# Fitting a nanobody to the helix and strand of an HMA domain

A protein surface rich in charged and polar side chains is comfortable in water, so a binder has to compensate for the water it displaces. That is the problem posed by this site on an HMA domain-containing protein, where a helix and a neighbouring strand mix acids, bases and polar groups with a few small hydrophobic residues.

The target sequence is: MTLALMALKLKVPNIACEDCAAKISNSIHVMEPDAKVDVDVSDKTVTVESAASEESIKQIIVAAGYQIEGY

The starting binder is a 125-residue nanobody: QVQLQESGGGLVQPGGSLRLSCAASGFTVSLYITGWFRQAPGKEREFVAASGEFIGSTNYADSVKGRFTISTDNAKNTVYLQMNSLNSGDTAVYYCAARIFTRSDVRNEENYKYWGQGTQVTVSS

Folding the sequences together gives this model.
Amino acid sequence: MTLALMALKLKVPNIACEDCAAKISNSIHVMEPDAKVDVDVSDKTVTVESAASEESIKQIIVAAGYQIEGY
Amino acid sequence: QVQLQESGGGLVQPGGSLRLSCAASGFTVSLYITGWFRQAPGKEREFVAASGEFIGSTNYADSVKGRFTISTDNAKNTVYLQMNSLNSGDTAVYYCAARIFTRSDVRNEENYKYWGQGTQVTVSS
Repeated sequence: MTLALMALKLKVPNIACEDCAAKISNSIHVMEPDAKVDVDVSDKTVTVESAASEESIKQIIVAAGYQIEGY
Repeated sequence: QVQLQESGGGLVQPGGSLRLSCAASGFTVSLYITGWFRQAPGKEREFVAASGEFIGSTNYADSVKGRFTISTDNAKNTVYLQMNSLNSGDTAVYYCAARIFTRSDVRNEENYKYWGQGTQVTVSS
């Protein structure tokens, strides 16, 4: 039986435009090139599948200048 | 609003050259992978070229390698396609497209979110 990686789903309320989505995705992929990143600008959510810890991913997003709800 | 607007198409003789421009508004081209696709009458749209700061190298369709060059001017927020040594097989509507950086195939049009309206290139004597 193979365990699948769980996706980390984050609310990022200050996503406002497509450039925001691009910046978040680029920042994650620079640090984790194999990550799967989905940014929904309408819902202001970021979904990440990565080998990195949740804390590492959250810190990358915060360092890029974005807020994570509940963090 | 994100928009892409192509220009520079026209009628050209075989062996001639054209430079297509793709002016972007509502987003910063240096944050994206940008590409050119083309569609000849009665054919499926096909990949021509893609470039992006994060993908390390430009990609060209085999049919255009050595003849076409993709480039960007970040100050003008514009992507270019320099087309040299044109032949009748290059006649098509050329589309500019943009996507975010991922490891997904840059040649697959389904991975591109934003598209221009197209500019006609016709190669005939």

Numbering runs sequentially along each chain and follows no antibody scheme. All structures and outcomes here are computed, and none has been confirmed by experiment.

At the start, Thr28, Leu31 and Tyr32 in the binder's CDR1 loop gather around target Asp19. Phe54 in CDR2 rests against target Asn26, while CDR3 reaches from target Glu18 to Asp34. Each candidate is made from the current lead, the best design so far, and compared with it.

## Leu31 to Lys, Phe54 to Leu and Tyr114 to Leu

These substitutions are worth a look, because together they impair predicted binding. In the lead, Leu31 lies against target Asp19 and Lys23, Phe54 covers target Asn26, and Tyr114 hydrogen-bonds to target Glu18. The candidate cannot be placed reliably on the target, and with all three loops changed, no single substitution takes the blame.

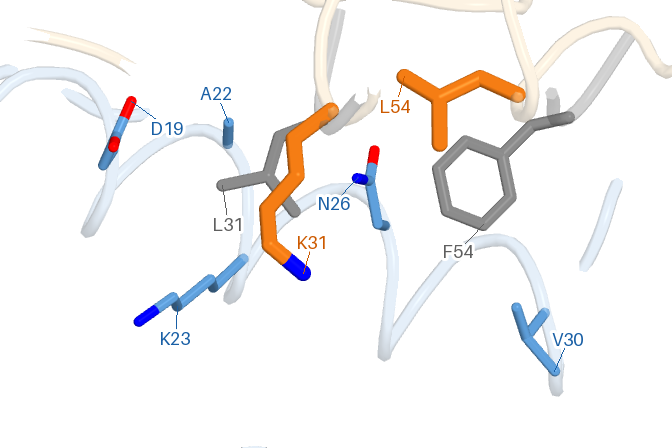
Leu31 to Lys and Phe54 to Leu are overlaid on the earlier pose near target Asp19, Lys23 and Asn26, with old side chains gray, new ones orange and target residues blue. The close-ups each come from a single predicted structure, whose polar contacts are dashed; some don't hold up in repeat predictions, and the text doesn't count them.

## Ser104 to Arg

This variant is predicted to be about as good a binder as the current lead. Neither serine nor the longer, positive arginine keeps a steady hold on the target from this CDR3 position, and the starting design stays.

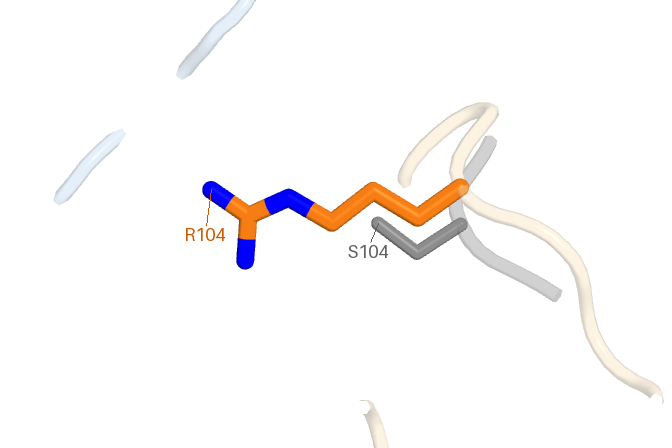
Ser104 to Arg is shown with no target residue close enough to draw.

## Phe27 to Tyr and Phe101 to Ile

As I read the prediction, this pair is a loss for binding. Binder Phe27 only grazes target Asp19, whereas Phe101 presses against target His29. A branched isoleucine may cover histidine less well than a flat ring does, but the candidate has no dependable pose to check, and either substitution could be responsible.

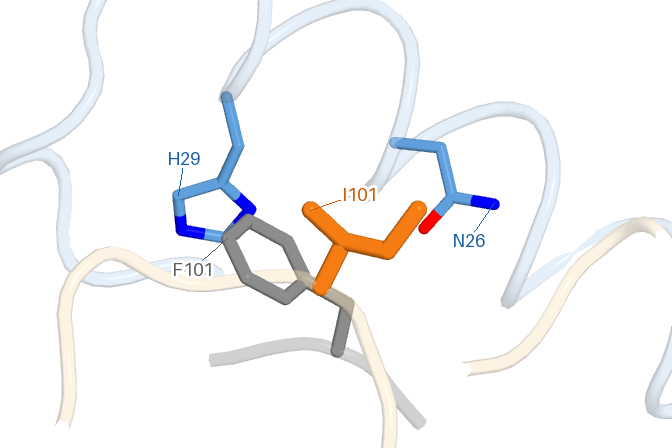
Phe101 to Ile is shown beside target Asn26 and His29.

## Thr102 to Gly and Tyr114 to Phe

This variant's modelled binding parallels that of the current lead, which stays. Binder position 102 brushes target His29 before and after. Phe114 gives up the hydrogen bond to target Glu18 but still leans on it, and binder Leu31 gains contact with target Ala22. The tyrosine hydroxyl looks dispensable here, although the changes could be offsetting each other.

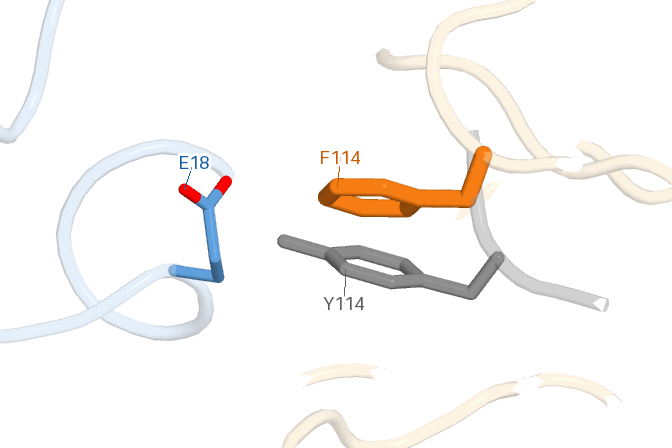
Tyr114 to Phe is shown beside target Glu18.

## Arg103 to Gly and Ser104 to Arg

This change seems to help predicted binding, and both substitutions enter the current lead. Arg103 had touched target Pro33 and formed a salt bridge with Asp34. Now the Gly103 backbone hydrogen-bonds to target Lys36, while Arg104 lies along that lysine and pairs with target Asp38 and Glu49.

Binder Thr102 also gains a backbone-to-backbone hydrogen bond with target Val37, the kind that joins strands in a sheet. Ile100 reaches target Val39, and Phe54 reaches target His29. Since Arg104 alone made no difference, a reasonable inference is that flexible glycine lets the loop settle against the strand and bring the arginine to its partners.

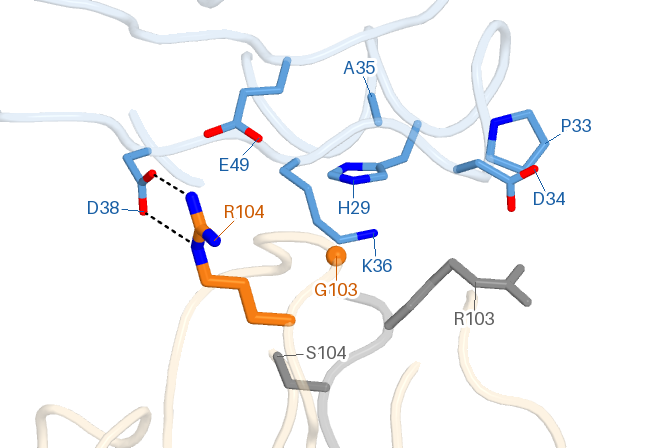
Arg103 to Gly and Ser104 to Arg are shown with target Pro33, Asp34, Lys36, Asp38 and Glu49.

## Ile100 to Lys, Phe101 to His and Gly103 to Glu

With these substitutions, the nanobody is expected to bind less readily. In the lead, Ile100 covers target Ala21, Ala22 and Val39, Phe101 meets target His29, and Gly103 bonds to target Lys36. No reliable pose emerges. Charge on a hydrophobic patch and lost loop flexibility are both plausible costs.

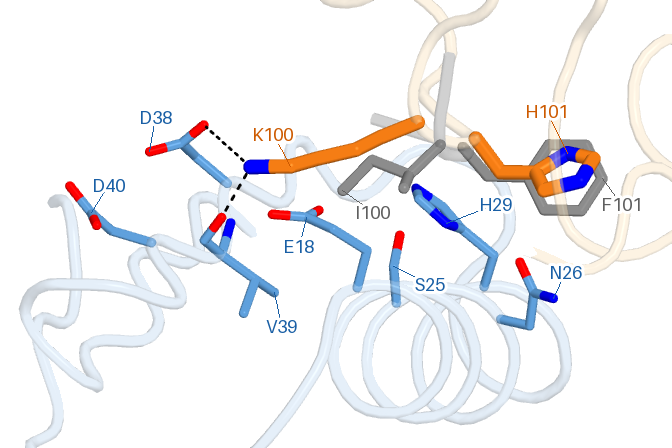
Ile100 to Lys and Phe101 to His are shown near target Glu18, Ser25, His29 and Val39.

## Ile100 to Tyr and Arg104 to Glu

This pair merits a look, as it weakens computed binding despite making new contacts. Tyr100 hydrogen-bonds to target Glu18, and Glu104 forms a salt bridge with target Lys36. However, the pairing with target Asp38 and Glu49 disappears, along with the backbone bonds to target Lys36 and Val37 and binder Lys113's bridge to target Glu18. The new contacts apparently fail to repay those losses.

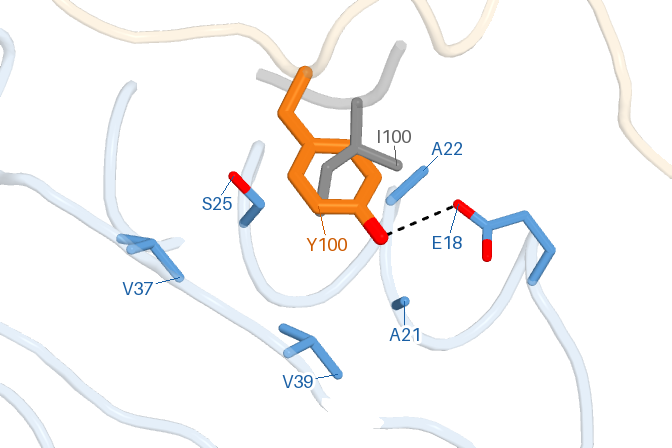
Ile100 to Tyr is shown among target Glu18, Ala21, Ala22 and Ser25.

## Leu31 to Ser, Arg104 to Tyr and Tyr114 to Arg

This variant is predicted to be a far worse binder than the current lead. It shortens the leucine lying against target Asp19 and Lys23, removes the charge facing target Asp38 and Glu49, and replaces the ring on target Glu18. Its placement is too uncertain to show which matters most.

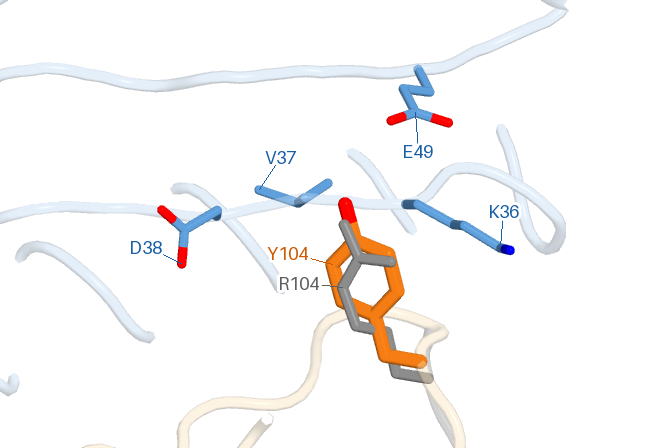
Arg104 to Tyr is shown with target Lys36, Val37, Asp38 and Glu49.

## Leu31 to Arg

The way I see it, this substitution is a large loss for predicted binding. Arginine might seem a good partner for target Asp19, but leucine also touches the positive target Lys23, and its backbone bonds to target Asn26. The candidate has no trustworthy pose, so crowding or charge repulsion remains an inference. Still, this lone substitution shows that position 31 is sensitive.

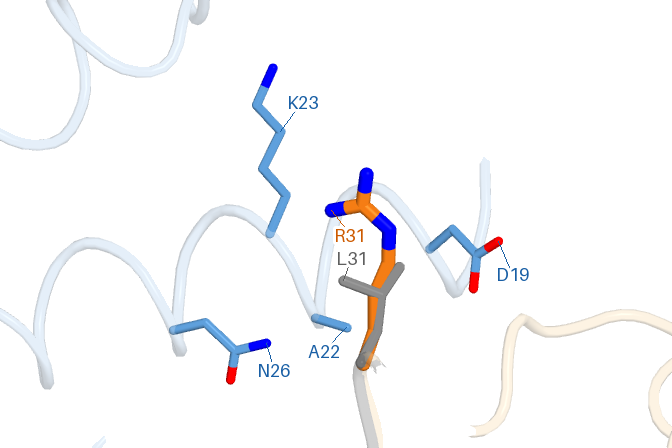
Leu31 to Arg is shown among target Asp19, Ala22, Lys23 and Asn26.

## Leu31 to Val and Tyr32 to His

This variant's computed binding falls far below the current lead's. Binder Tyr32 normally hydrogen-bonds to target Asp19 and the Glu18 backbone while covering Ala22. Valine and histidine are each shorter than the residue they replace and may not reach the helix as well, though no reliable pose confirms this.

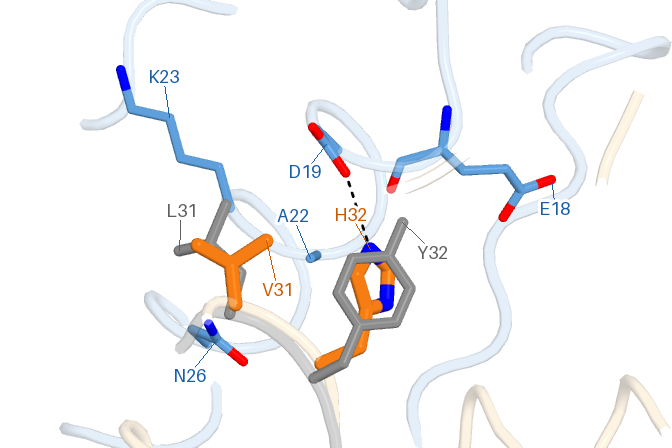
Leu31 to Val and Tyr32 to His are shown with target Glu18, Asp19, Ala22 and Lys23.

## Phe101 to Tyr

The added hydroxyl seems to help modelled binding, and Tyr101 joins the current lead. Like phenylalanine, it rests on target His29 and bonds through its backbone to target Ser25. Meanwhile, binder Ile100 loses touch with target Val39, and Arg104 loses its bridge to target Glu49. The contacts do not explain the gain.

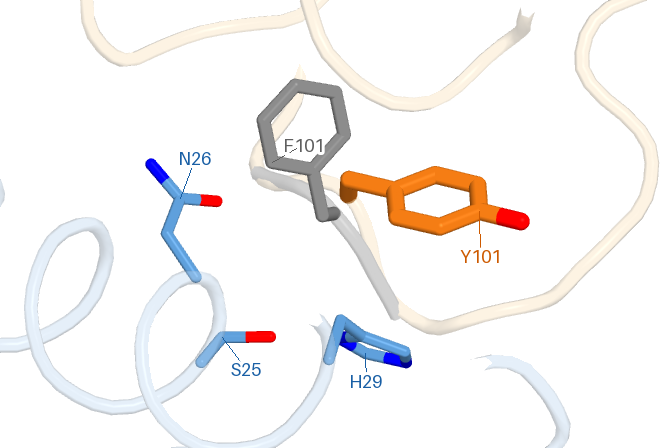
Phe101 to Tyr is shown beside target Ser25, Asn26 and His29.

## Thr102 to Ser

With serine here, the nanobody is predicted to bind less readily. The backbone hydrogen bond to target Val37 survives, but the packing against that valine goes. Threonine's extra methyl group probably supplies a useful hydrophobic contact in this version of the loop.

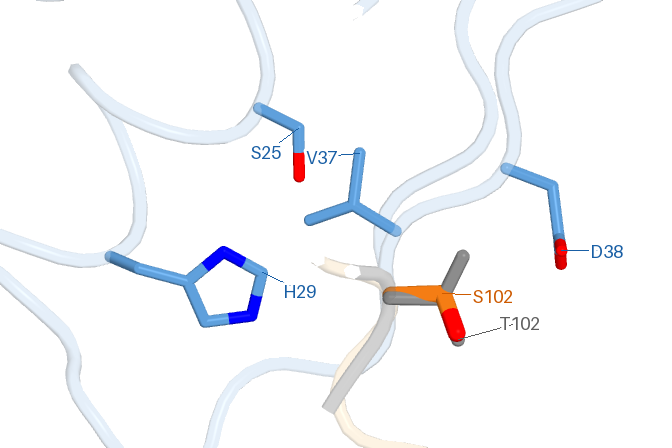
Thr102 to Ser is shown with target Ser25, His29, Val37 and Asp38.

## Ile55 to Leu

This swap of isomers is worth a look, because it impairs predicted binding. Neither side chain holds a steady contact with the target, but neighbouring binder Phe54 loses its contact with target His29. Ile55 may therefore help indirectly, by positioning that ring in CDR2.

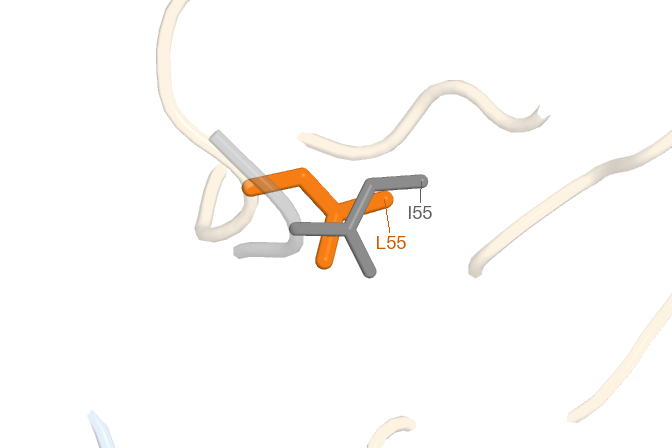
Ile55 to Leu is shown with no target residue near enough to draw.

## Phe54 to Tyr and Tyr114 to Val

This variant is modelled as a far worse binder than the current lead. Phe54 spans target Asn26, His29 and Val30, whereas Tyr54 keeps only Asn26. Val114 lets go of target Glu18, and binder Lys113 loses its salt bridge there too. Ile100 regains target Val39 and Tyr101 adds a backbone bond to target His29, but these apparently cannot offset damage in two places.

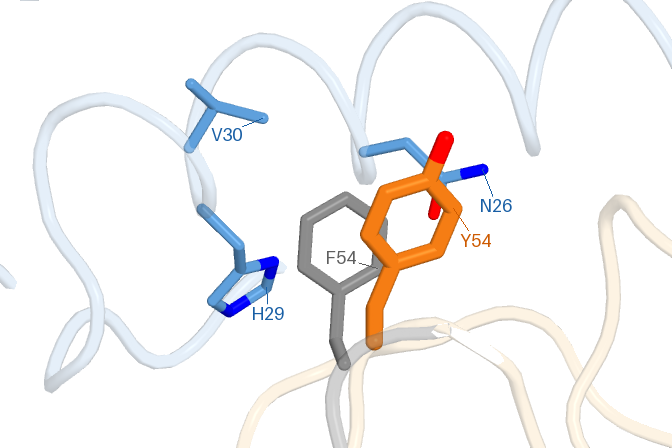
Phe54 to Tyr is shown against target Asn26, His29 and Val30.

## Phe27 to Met and Gly103 to Leu

I read this pair as a loss for computed binding. Position 27 still only skims target Asp19. Leu103 touches target Pro33 but gives up the backbone bond to Lys36. Binder Tyr101 and Thr102 gain contacts with target His29, while Tyr32 loses part of its hold on target Glu18 and Asp19. This fits the idea that glycine helps the loop meet the strand, although Met27 may contribute.

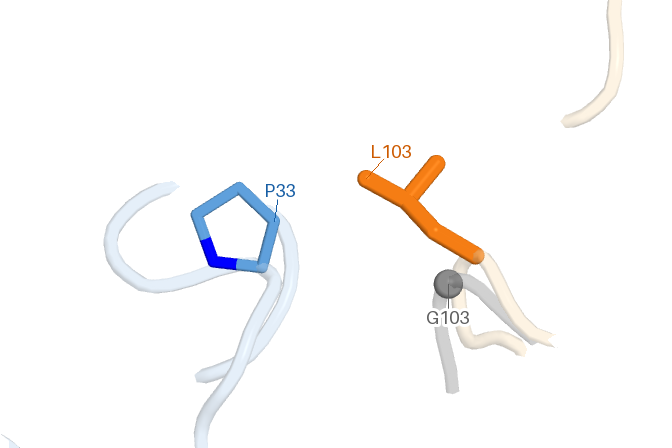
Gly103 to Leu is shown near target Pro33, with the old binder laid onto the new pose.

## Arg99 to Phe, Thr102 to Ser and Glu109 to Asp

This variant's predicted binding far outperforms the current lead's, and all three substitutions carry forward. Positions 99 and 109 make no steady target contact before or after. Ser102 again keeps the backbone bond to target Val37 and loses the packing.

Because Ser102 alone hurt this same lead, the gain presumably involves Phe99, Asp109 or both. They might favor a useful CDR3 shape, but the contacts offer no explanation.

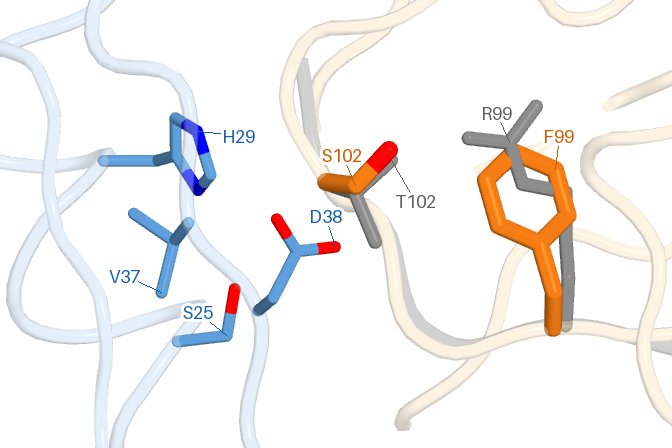
Thr102 to Ser and Arg99 to Phe are shown with target Ser25, His29, Val37 and Asp38.

## Phe54 to Lys, Ser102 to Phe and Tyr114 to Leu

With these substitutions, the nanobody is expected to bind far less readily. It loses the ring covering target Asn26, His29 and Val30 and the ring on target Glu18, and adds bulk where its backbone meets target Val37. Any of these could matter, and no dependable pose separates them.

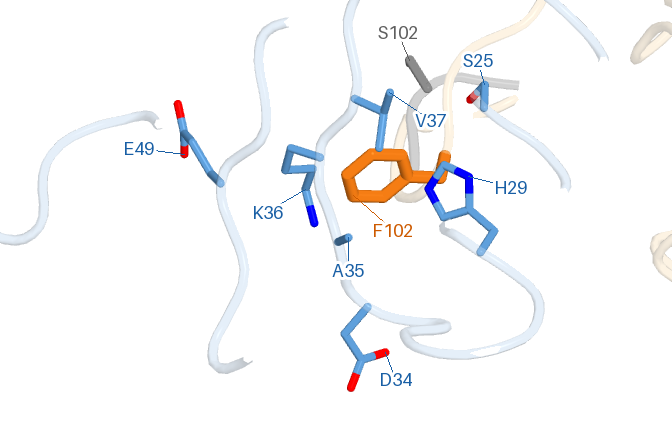
Ser102 to Phe is overlaid on the earlier pose near target His29, Ala35, Lys36 and Val37.

## What this target wants from a binder

The best design combines Arg99 to Phe, Phe101 to Tyr, Thr102 to Ser, Arg103 to Gly, Ser104 to Arg and Glu109 to Asp, all in CDR3. Its predicted binding is far better than the starting design's, and its interface is modelled with confidence.

Its sequence is: QVQLQESGGGLVQPGGSLRLSCAASGFTVSLYITGWFRQAPGKEREFVAASGEFIGSTNYADSVKGRFTISTDNAKNTVYLQMNSLNSGDTAVYYCAAFIYSGRDVRNDENYKYWGQGTQVTVSS

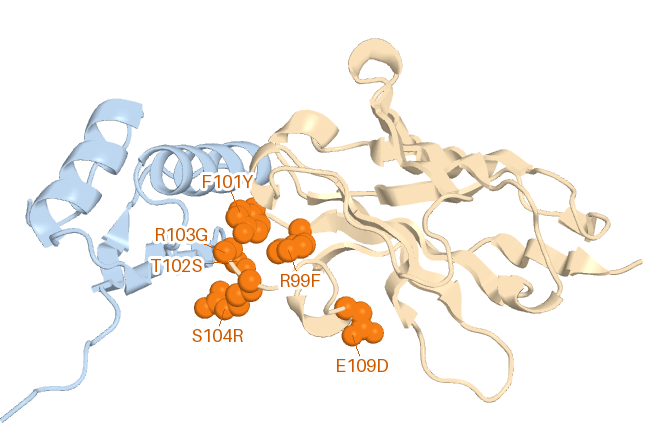
The final complex shows the target in pale blue and the binder in pale orange, with side chains that differ from the start as orange spheres.

Along the target helix, the predictions favor leucine at binder position 31, with Thr28 and Tyr32 supplying hydrogen bonds to target Asp19. They also favor hydrophobic Ile100 over target Ala21 and Ala22, and the rings of Phe54 and Tyr101 around target His29. Target Glu18 is served by positive Lys113 and an aromatic residue at 114, whose hydroxyl may be optional.

Along the strand, the predictions favor a small residue at 102 whose backbone pairs with target Val37, followed by Gly103 together with Arg104, which faces target Asp38. Behind the interface, they support keeping Ile55 and taking Phe99, Ser102 and Asp109 as a set.

They argue against arginine at 31. More tentatively, because these substitutions came in groups, they disfavor shortening 31 and 32, removing the rings at 54, 101 or 114, enlarging 103, adding charge at 100 and reversing it at 104. A new salt bridge looks like a poor trade when it costs the binder its backbone pairing with the strand.